# Shaping a minibinder against an ArsR-type helix-turn-helix protein

A loop proline sat at the heart of this site, with side chains from several parts of the binder gathered around it. The target was an HTH arsR-type domain-containing protein from the TACK group of archaea, and the binder was an 86-residue miniprotein. Every structure and every effect on binding described here was computed rather than measured.

Target sequence: MKRGAWSLVEEALGSLGRLKIMRELLRNPRKARTRYSISRATGLKMEDVKAHLETLTEKGWVIQYPYKPRTYRPNMENRLVKLLKQFIEEVERSEAKGPPA

Starting binder: SYAGIMIAMLRFLKRREKLTDIDKKLYEYIYAELKAEGIDPEAVDKMDSPFEITEENFEDYMMSFLEESKDENPNFKELYEEILAQ

This is the structural model for those sequences.
Amino acid sequence: MKRGAWSLVEEALGSLGRLKIMRELLRNPRKARTRYSISRATGLKMEDVKAHLETLTEKGWVIQYPYKPRTYRPNMENRLVKLLKQFIEEVERSEAKGPPA
Amino acid sequence: SYAGIMIAMLRFLKRREKLTDIDKKLYEYIYAELKAEGIDPEAVDKMDSPFEITEENFEDYMMSFLEESKDENPNFKELYEEILAQ
Repeated sequence: MKRGAWSLVEEALGSLGRLKIMRELLRNPRKARTRYSISRATGLKMEDVKAHLETLTEKGWVIQYPYKPRTYRPNMENRLVKLLKQFIEEVERSEAKGPPA
Repeated sequence: SYAGIMIAMLRFLKRREKLTDIDKKLYEYIYAELKAEGIDPEAVDKMDSPFEITEENFEDYMMSFLEESKDENPNFKELYEEILAQ
């Protein structure tokens, strides 16, 4: 079956954990992050972060660098990642402007 | 190879004003590992590394390095587990 854009989104972001990771990486998309840094920031266990990053890298949402220890950035050449960043920025602006907590 | 991060961390530890007991073990284990790989640990200040280690990022790199290397090096496994037990 030919998959559309929603299938790509669901495969990458159909886990709360992967959404948390993408949100964290997109706060500073030019900063390469270690698994431990991501684990601390998201509250996810290291083994979960590892598995999620493998999926996100395989699906083209994250770039894994060849250096060791491995570091990761969001793939800003992926149009859906760019759109996610814009969405996150809009959500954060809404919170800052004063929707009730 | 973890030579790049070991070079950068050893350089950082050589310059750190005060070393914890964990820092001292990490220094010793990295020193031995670099030497075993044929890399002069006394010359790390002059070597290239793709990593820039700072006070802000040291824990992140140390912990990721230890987690990735623990299955291949019992000294790094010991240190990783010691840190997590704290």

The proline was the target's P69, in a loop with Y67, K68 and T71. Nearby lay the target's T34 and the helical residues R35, Y36, S37, R40 and M46. The starting binder met the proline's loop with Y2 and I5 from helix 1 and with P50 and F51 from a loop of its own. Its helix 3 ran across the rest of the site, with Y61 and S64 against T34 and P69, E59 and M63 against Y36, and acidic side chains facing the arginines. In each round, a script made replacements in the best design so far, called the reference.

1. Grafting D60P+Y61H onto the reference greatly loosened its predicted grip on the target. The binder's D60 had formed a salt bridge with the target's R40, which proline could not supply, although its backbone found a hydrogen bond to T34. The binder's Y61 had spanned the target's T34, P69 and T71, whereas the smaller histidine reached only T34. Either loss could have mattered, as could proline's tendency to disturb a helix. The starting design remained the reference.

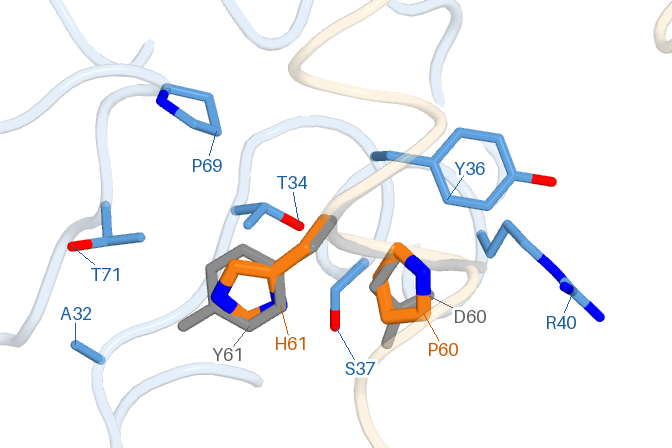
D60P+Y61H near the target's T34, S37, R40, P69 and T71, with old side chains in gray, new ones in orange and target residues in blue. Only one of the repeated predictions is pictured each time, with dashes for its possible hydrogen bonds; the text follows the consensus of the predictions, so the two can differ.

2. The Y61N+S64Q variant, modelled with the target, seemed a far weaker binder and was dropped. The binder's S64 had fitted against the target's T34 and P69, hydrogen bonding to T34 and to the backbone of Y36. Glutamine may have been too long for that space, and asparagine too small to cover what Y61 had covered. The variant could not be placed reliably, so these remained inferences from the old contacts.

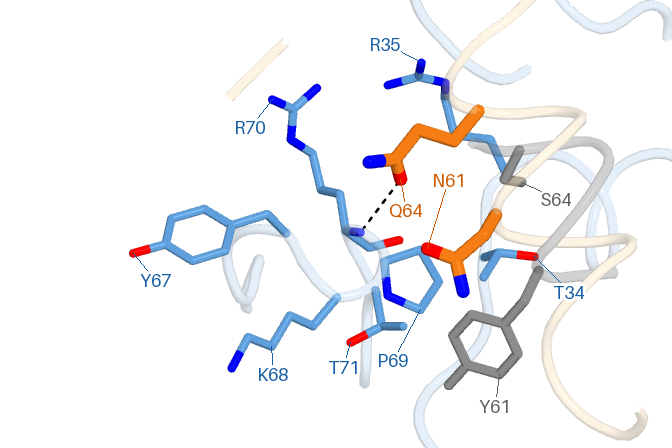
Y61N+S64Q with the target's T34, R35, P69 and T71.

3. My read on D60L+S64G was a large loss in predicted affinity. Leucine removed the charge that had paired with the target's R40. Glycine removed the hydroxyl next to the target's T34, and it also tends to destabilize helices. No dependable model of the complex emerged to apportion the damage, and neither replacement was kept.

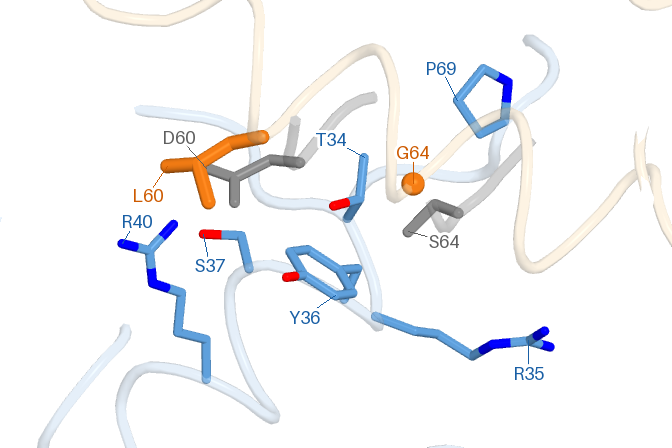
D60L+S64G with the target's T34, Y36, S37 and R40.

4. Adding M63V+S64M weakened the modelled hold sharply, leaving the reference as it was. The binder's M63 had lain against the ring of the target's Y36, and valine offered less reach. Methionine at position 64 put a long, nonpolar chain where serine had made short polar contacts. Both were plausible costs, but the variant's position on the target was too uncertain to check them.

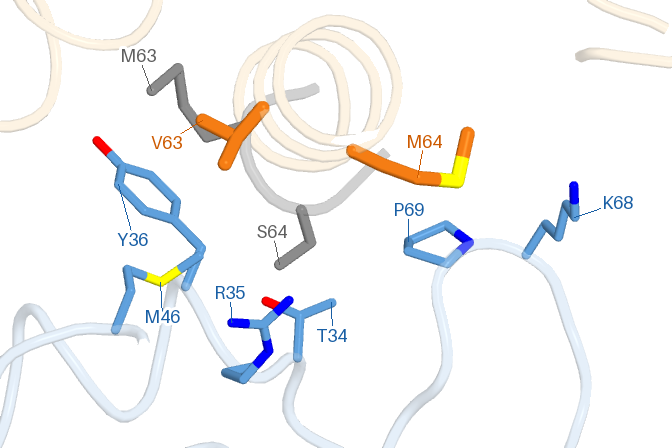
M63V+S64M with the target's T34, Y36, M46 and P69.

5. In the modelled complex, I5V+E59I seemed no different as a binder and was not adopted. Valine still touched the target's K68 and P69. Isoleucine lost the hydrogen bond that E59 had made to the target's Y36 and only grazed the ring. Elsewhere, the binder's F51 slipped off K68 and P69, while its E68 and E72 picked up contacts with K68, the latter a salt bridge. Gains and losses may have cancelled, or the bond to Y36 may have been worth little.

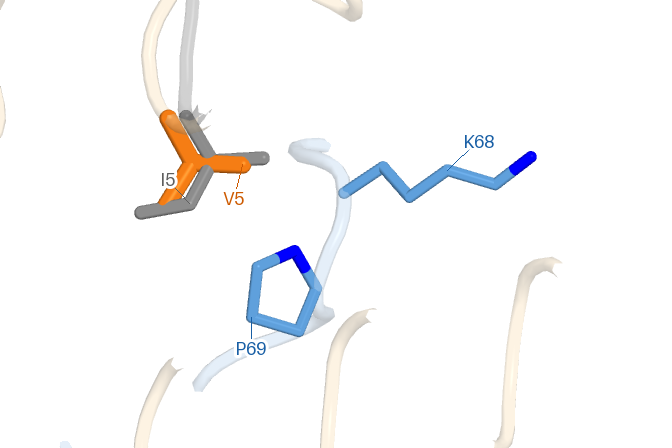
I5V beside the target's K68 and P69.

6. I read F51W+E59V as a gain in computed affinity, and it became the reference. Tryptophan kept phenylalanine's contacts with the target's Y67, K68 and P69, extended to T71, and hydrogen bonded to the backbone of K68. An indole suits such a loop because it combines a broad face with an NH donor. Valine, like isoleucine before it, made scant contact with the target's Y36. The new contacts pointed to W51, although the replacements were never tested separately.

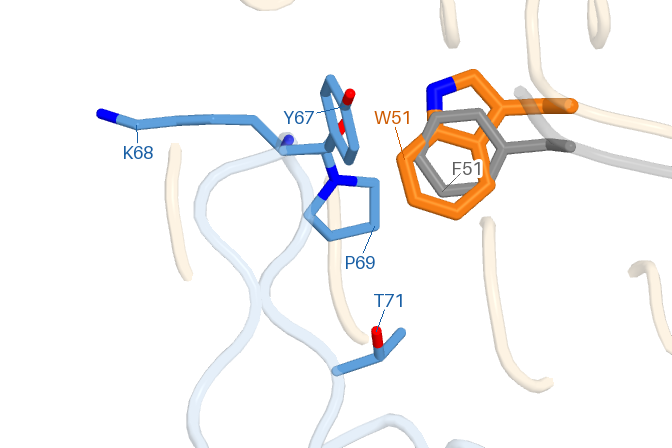
F51W against the target's Y67, K68, P69 and T71.

7. With Y61L+E67R grafted on, the predicted grip fell steeply, and the pair was discarded. The binder's E67 had formed a salt bridge with the target's R35 and rested against M46, so arginine would have set one positive charge beside another. Leucine removed the aromatic ring that had covered the target's T34 and P69. Without a trustworthy binding pose, neither explanation could be confirmed.

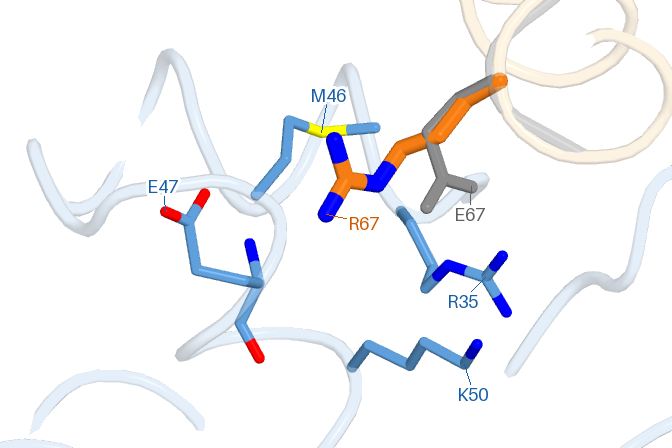
E67R, laid onto the earlier design's pose, near the target's R35, M46, E47 and K50.

8. The E67D variant looked about as strong as the reference when modelled, and it was set aside. Aspartate was a carbon shorter, yet it preserved both the salt bridge to the target's R35 and the contact with M46. This position apparently accepted either length of acidic side chain.

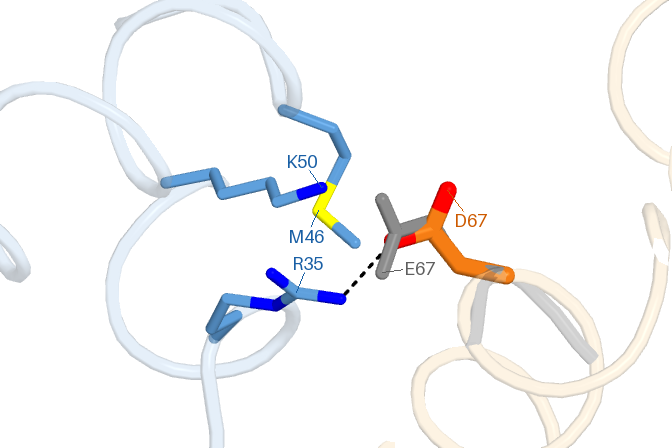
E67D with the target's R35, M46 and K50.

9. For S64T+E67D, my reading was a rise in predicted affinity, and both replacements were carried forward. Since E67D alone had made little difference to the same reference, threonine probably deserved the credit, alone or in concert with it. T64 stayed against the target's T34 and P69 and kept the hydrogen bond to the backbone of Y36. Its added methyl may have improved the fit, but the contacts showed no clear gain. Serine's bonds to T34 and the R35 backbone were absent from this model, and D67, though still paired with R35, approached the like-charged E47 of the target.

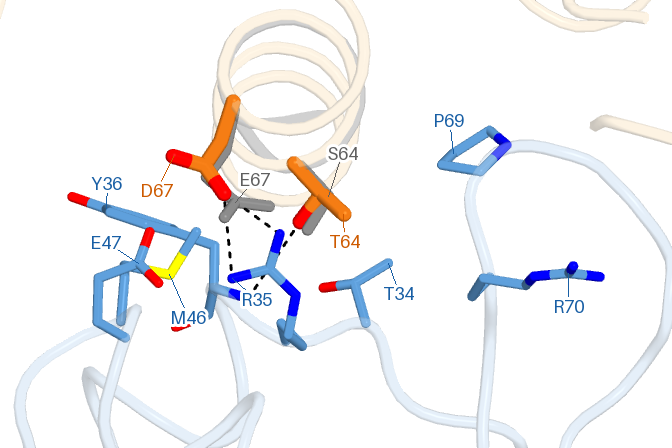
S64T+E67D among the target's T34, R35, Y36, M46, E47 and P69.

10. Introducing D60Q+M63I left the binder with a much looser computed grip, so the reference stood. Isoleucine still lay against the target's Y36, as methionine had. Glutamine turned to the target's T34 and hydrogen bonded there, giving up both S37 and the salt bridge with R40. The lost charge pair was the more visible suspect, though a cost from isoleucine could not be excluded.

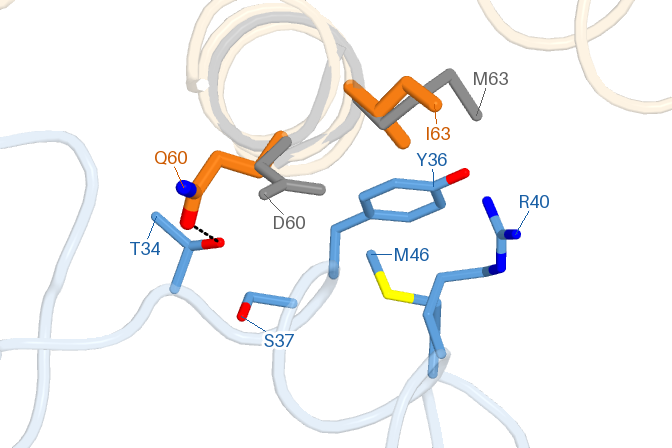
D60Q+M63I with the target's T34, Y36, S37 and R40.

11. Modelled with the target, K70R seemed neither stronger nor weaker and was not retained. The binder's lysine had only brushed the target's E47, and arginine did the same. Exchanging one positive side chain for another at the edge of the interface gave little reason to expect a change.

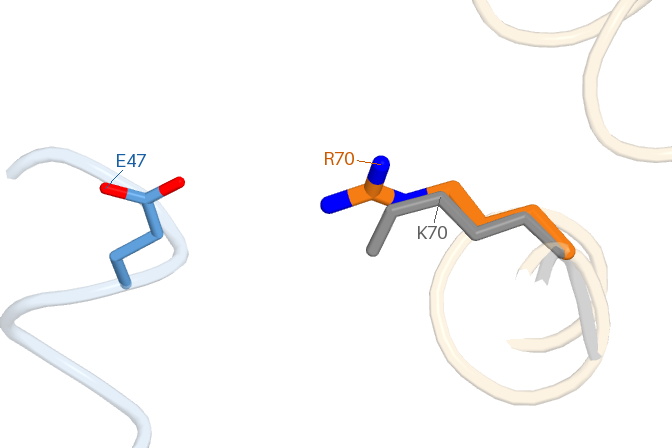
K70R near the target's E47.

12. My read on D60V+M63I was a severe drop in expected affinity, and it went no further. Valine could not pair with the target's R40. Both new residues were also branched at the beta carbon, which helices generally tolerate less well. The complex could not be modelled with confidence, and because M63I had also appeared in round 10, its share of the loss remained open.

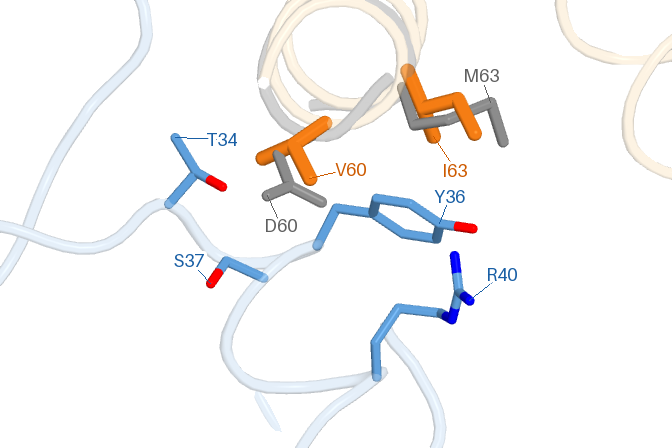
D60V+M63I with the target's T34, Y36, S37 and R40.

13. Grafting on W51E+T64S greatly reduced the predicted hold, and the variant was rejected. Glutamate made no lasting contact with the target, whereas tryptophan had covered Y67, K68, P69 and T71. Even the nearby positive charge of K68 did not engage it. Serine kept threonine's contacts and hydrogen bonded to the target's T34. Undoing S64T may have cost something, but losing the aromatic ring probably cost more.

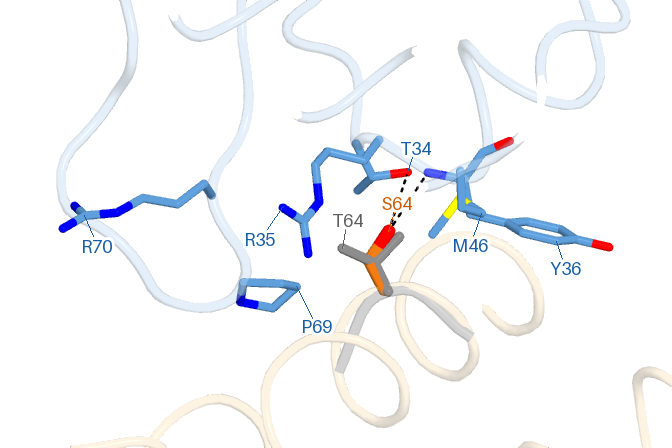
T64S with the target's T34, R35, Y36 and P69.

14. The D60N+F65I variant appeared to bind far more weakly in the model and was not kept. Asparagine has nearly the shape of aspartate without its charge. It touched the target's Y36 and S37 but made no salt bridge to R40. Isoleucine settled against the target's P69, which phenylalanine had hardly reached, while the binder's W51 lost contact with T71. Every replacement of D60 had accompanied a large predicted loss, which implicated its charge, although each had come with a second change.

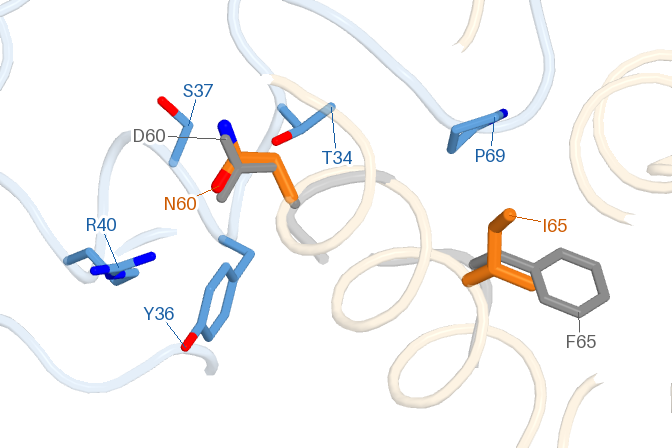
D60N+F65I with the target's Y36, S37, R40 and P69.

15. I took E68D to be a gain in predicted affinity, and it became the reference. The binder's E68 had been touching the target's P69 and hydrogen bonding to the backbone of R70, no longer making the salt bridge with R35 seen in the starting design. Aspartate gave up those loop contacts and paired with R35, alongside the binder's D67. The shorter chain probably held its carboxylate in a better position for that arginine.

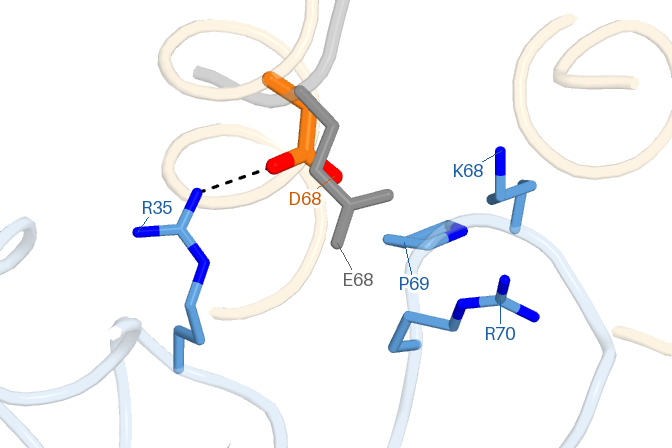
E68D with the target's R35, K68, P69 and R70.

16. Putting T64V into the reference loosened its modelled grip drastically, so threonine stayed. This was a clean comparison, because valine has almost the same shape with a methyl in place of the hydroxyl. It nestled against the target's T34, R35 and P69, but lost the hydrogen bonds that T64 made in this reference to T34 and the Y36 backbone. The binder's W51 also lost its bond to the K68 backbone. Filling the space was apparently not enough, consistent with the earlier results for glycine, methionine and the longer glutamine.

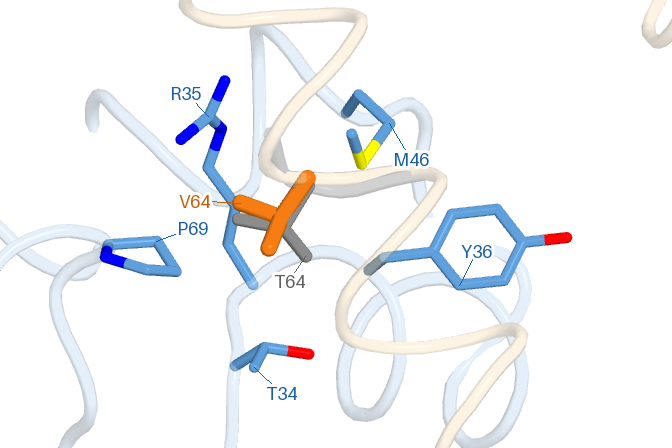
T64V with the target's T34, R35, Y36 and P69.

17. The S1V variant, once modelled, seemed a weaker binder and was left behind. Serine and valine at the binder's N-terminus both made only glancing contact with the target's K68. The contacts did not explain the difference.

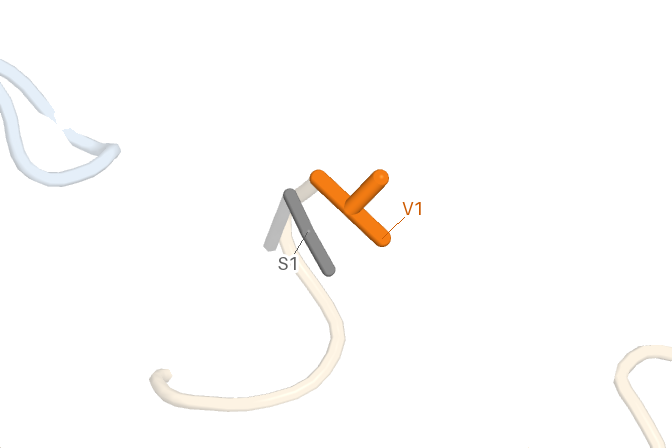
S1V, with no target residue close enough to be drawn.

18. My read on S1T+Y2R was a large fall in computed affinity, and the reference was unchanged. The binder's Y2 had rested against the target's K68 and P69. Arginine removed that ring and would have brought a positive charge near the lysine. No reliable pose was found, and given the previous round, the replacement at position 1 could not be assumed harmless.

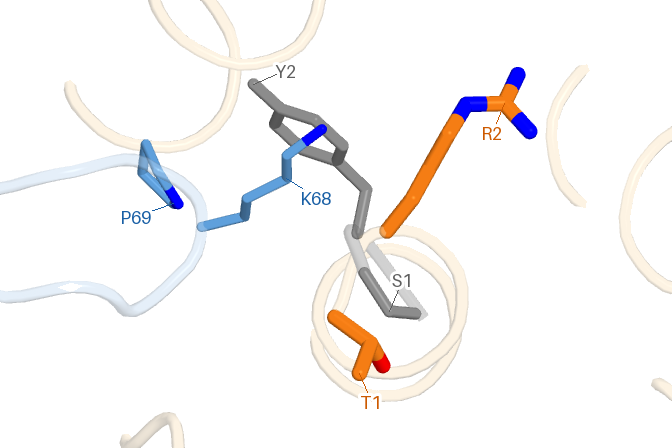
S1T+Y2R near the target's K68 and P69.

The best design overall came from round 15 and carried F51W+E59V+S64T+E67D+E68D. It was predicted to bind far better than the starting design, with a confidently modelled interface.

Final binder: SYAGIMIAMLRFLKRREKLTDIDKKLYEYIYAELKAEGIDPEAVDKMDSPWEITEENFVDYMMTFLDDSKDENPNFKELYEEILAQ

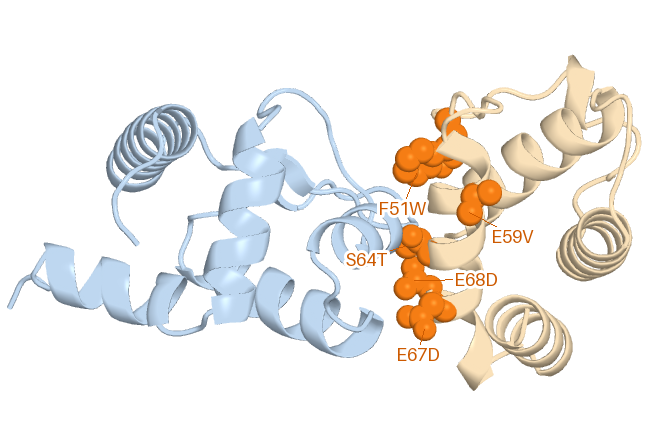
The whole final complex, with the target in pale blue, the binder in pale orange and the side chains that differ from the start as orange spheres.

Around the target's P69, the predictions favored aromatic cover from the binder: tryptophan at 51, which also bonded to the K68 backbone, and tyrosines at 61 and 2. The best-isolated preference was for a small hydroxyl-bearing side chain at binder position 64, preferably threonine, against the target's T34 and Y36 backbone. The target's arginines favored acidic partners, with aspartate at 60 for R40 and, for R35, either acid at 67 and aspartate at 68. Methionine at 63 supplied contact with Y36, while binder positions 5, 59 and 70 appeared tolerant of the replacements tried.

The predictions argued against a nonpolar residue at 64 and against valine at 1. On the less direct evidence of paired replacements, they also disfavored glycine or a long side chain at 64, removing the charge at 60, shrinking or removing the aromatic rings around P69, and placing positive charge beside the target's R35 or K68.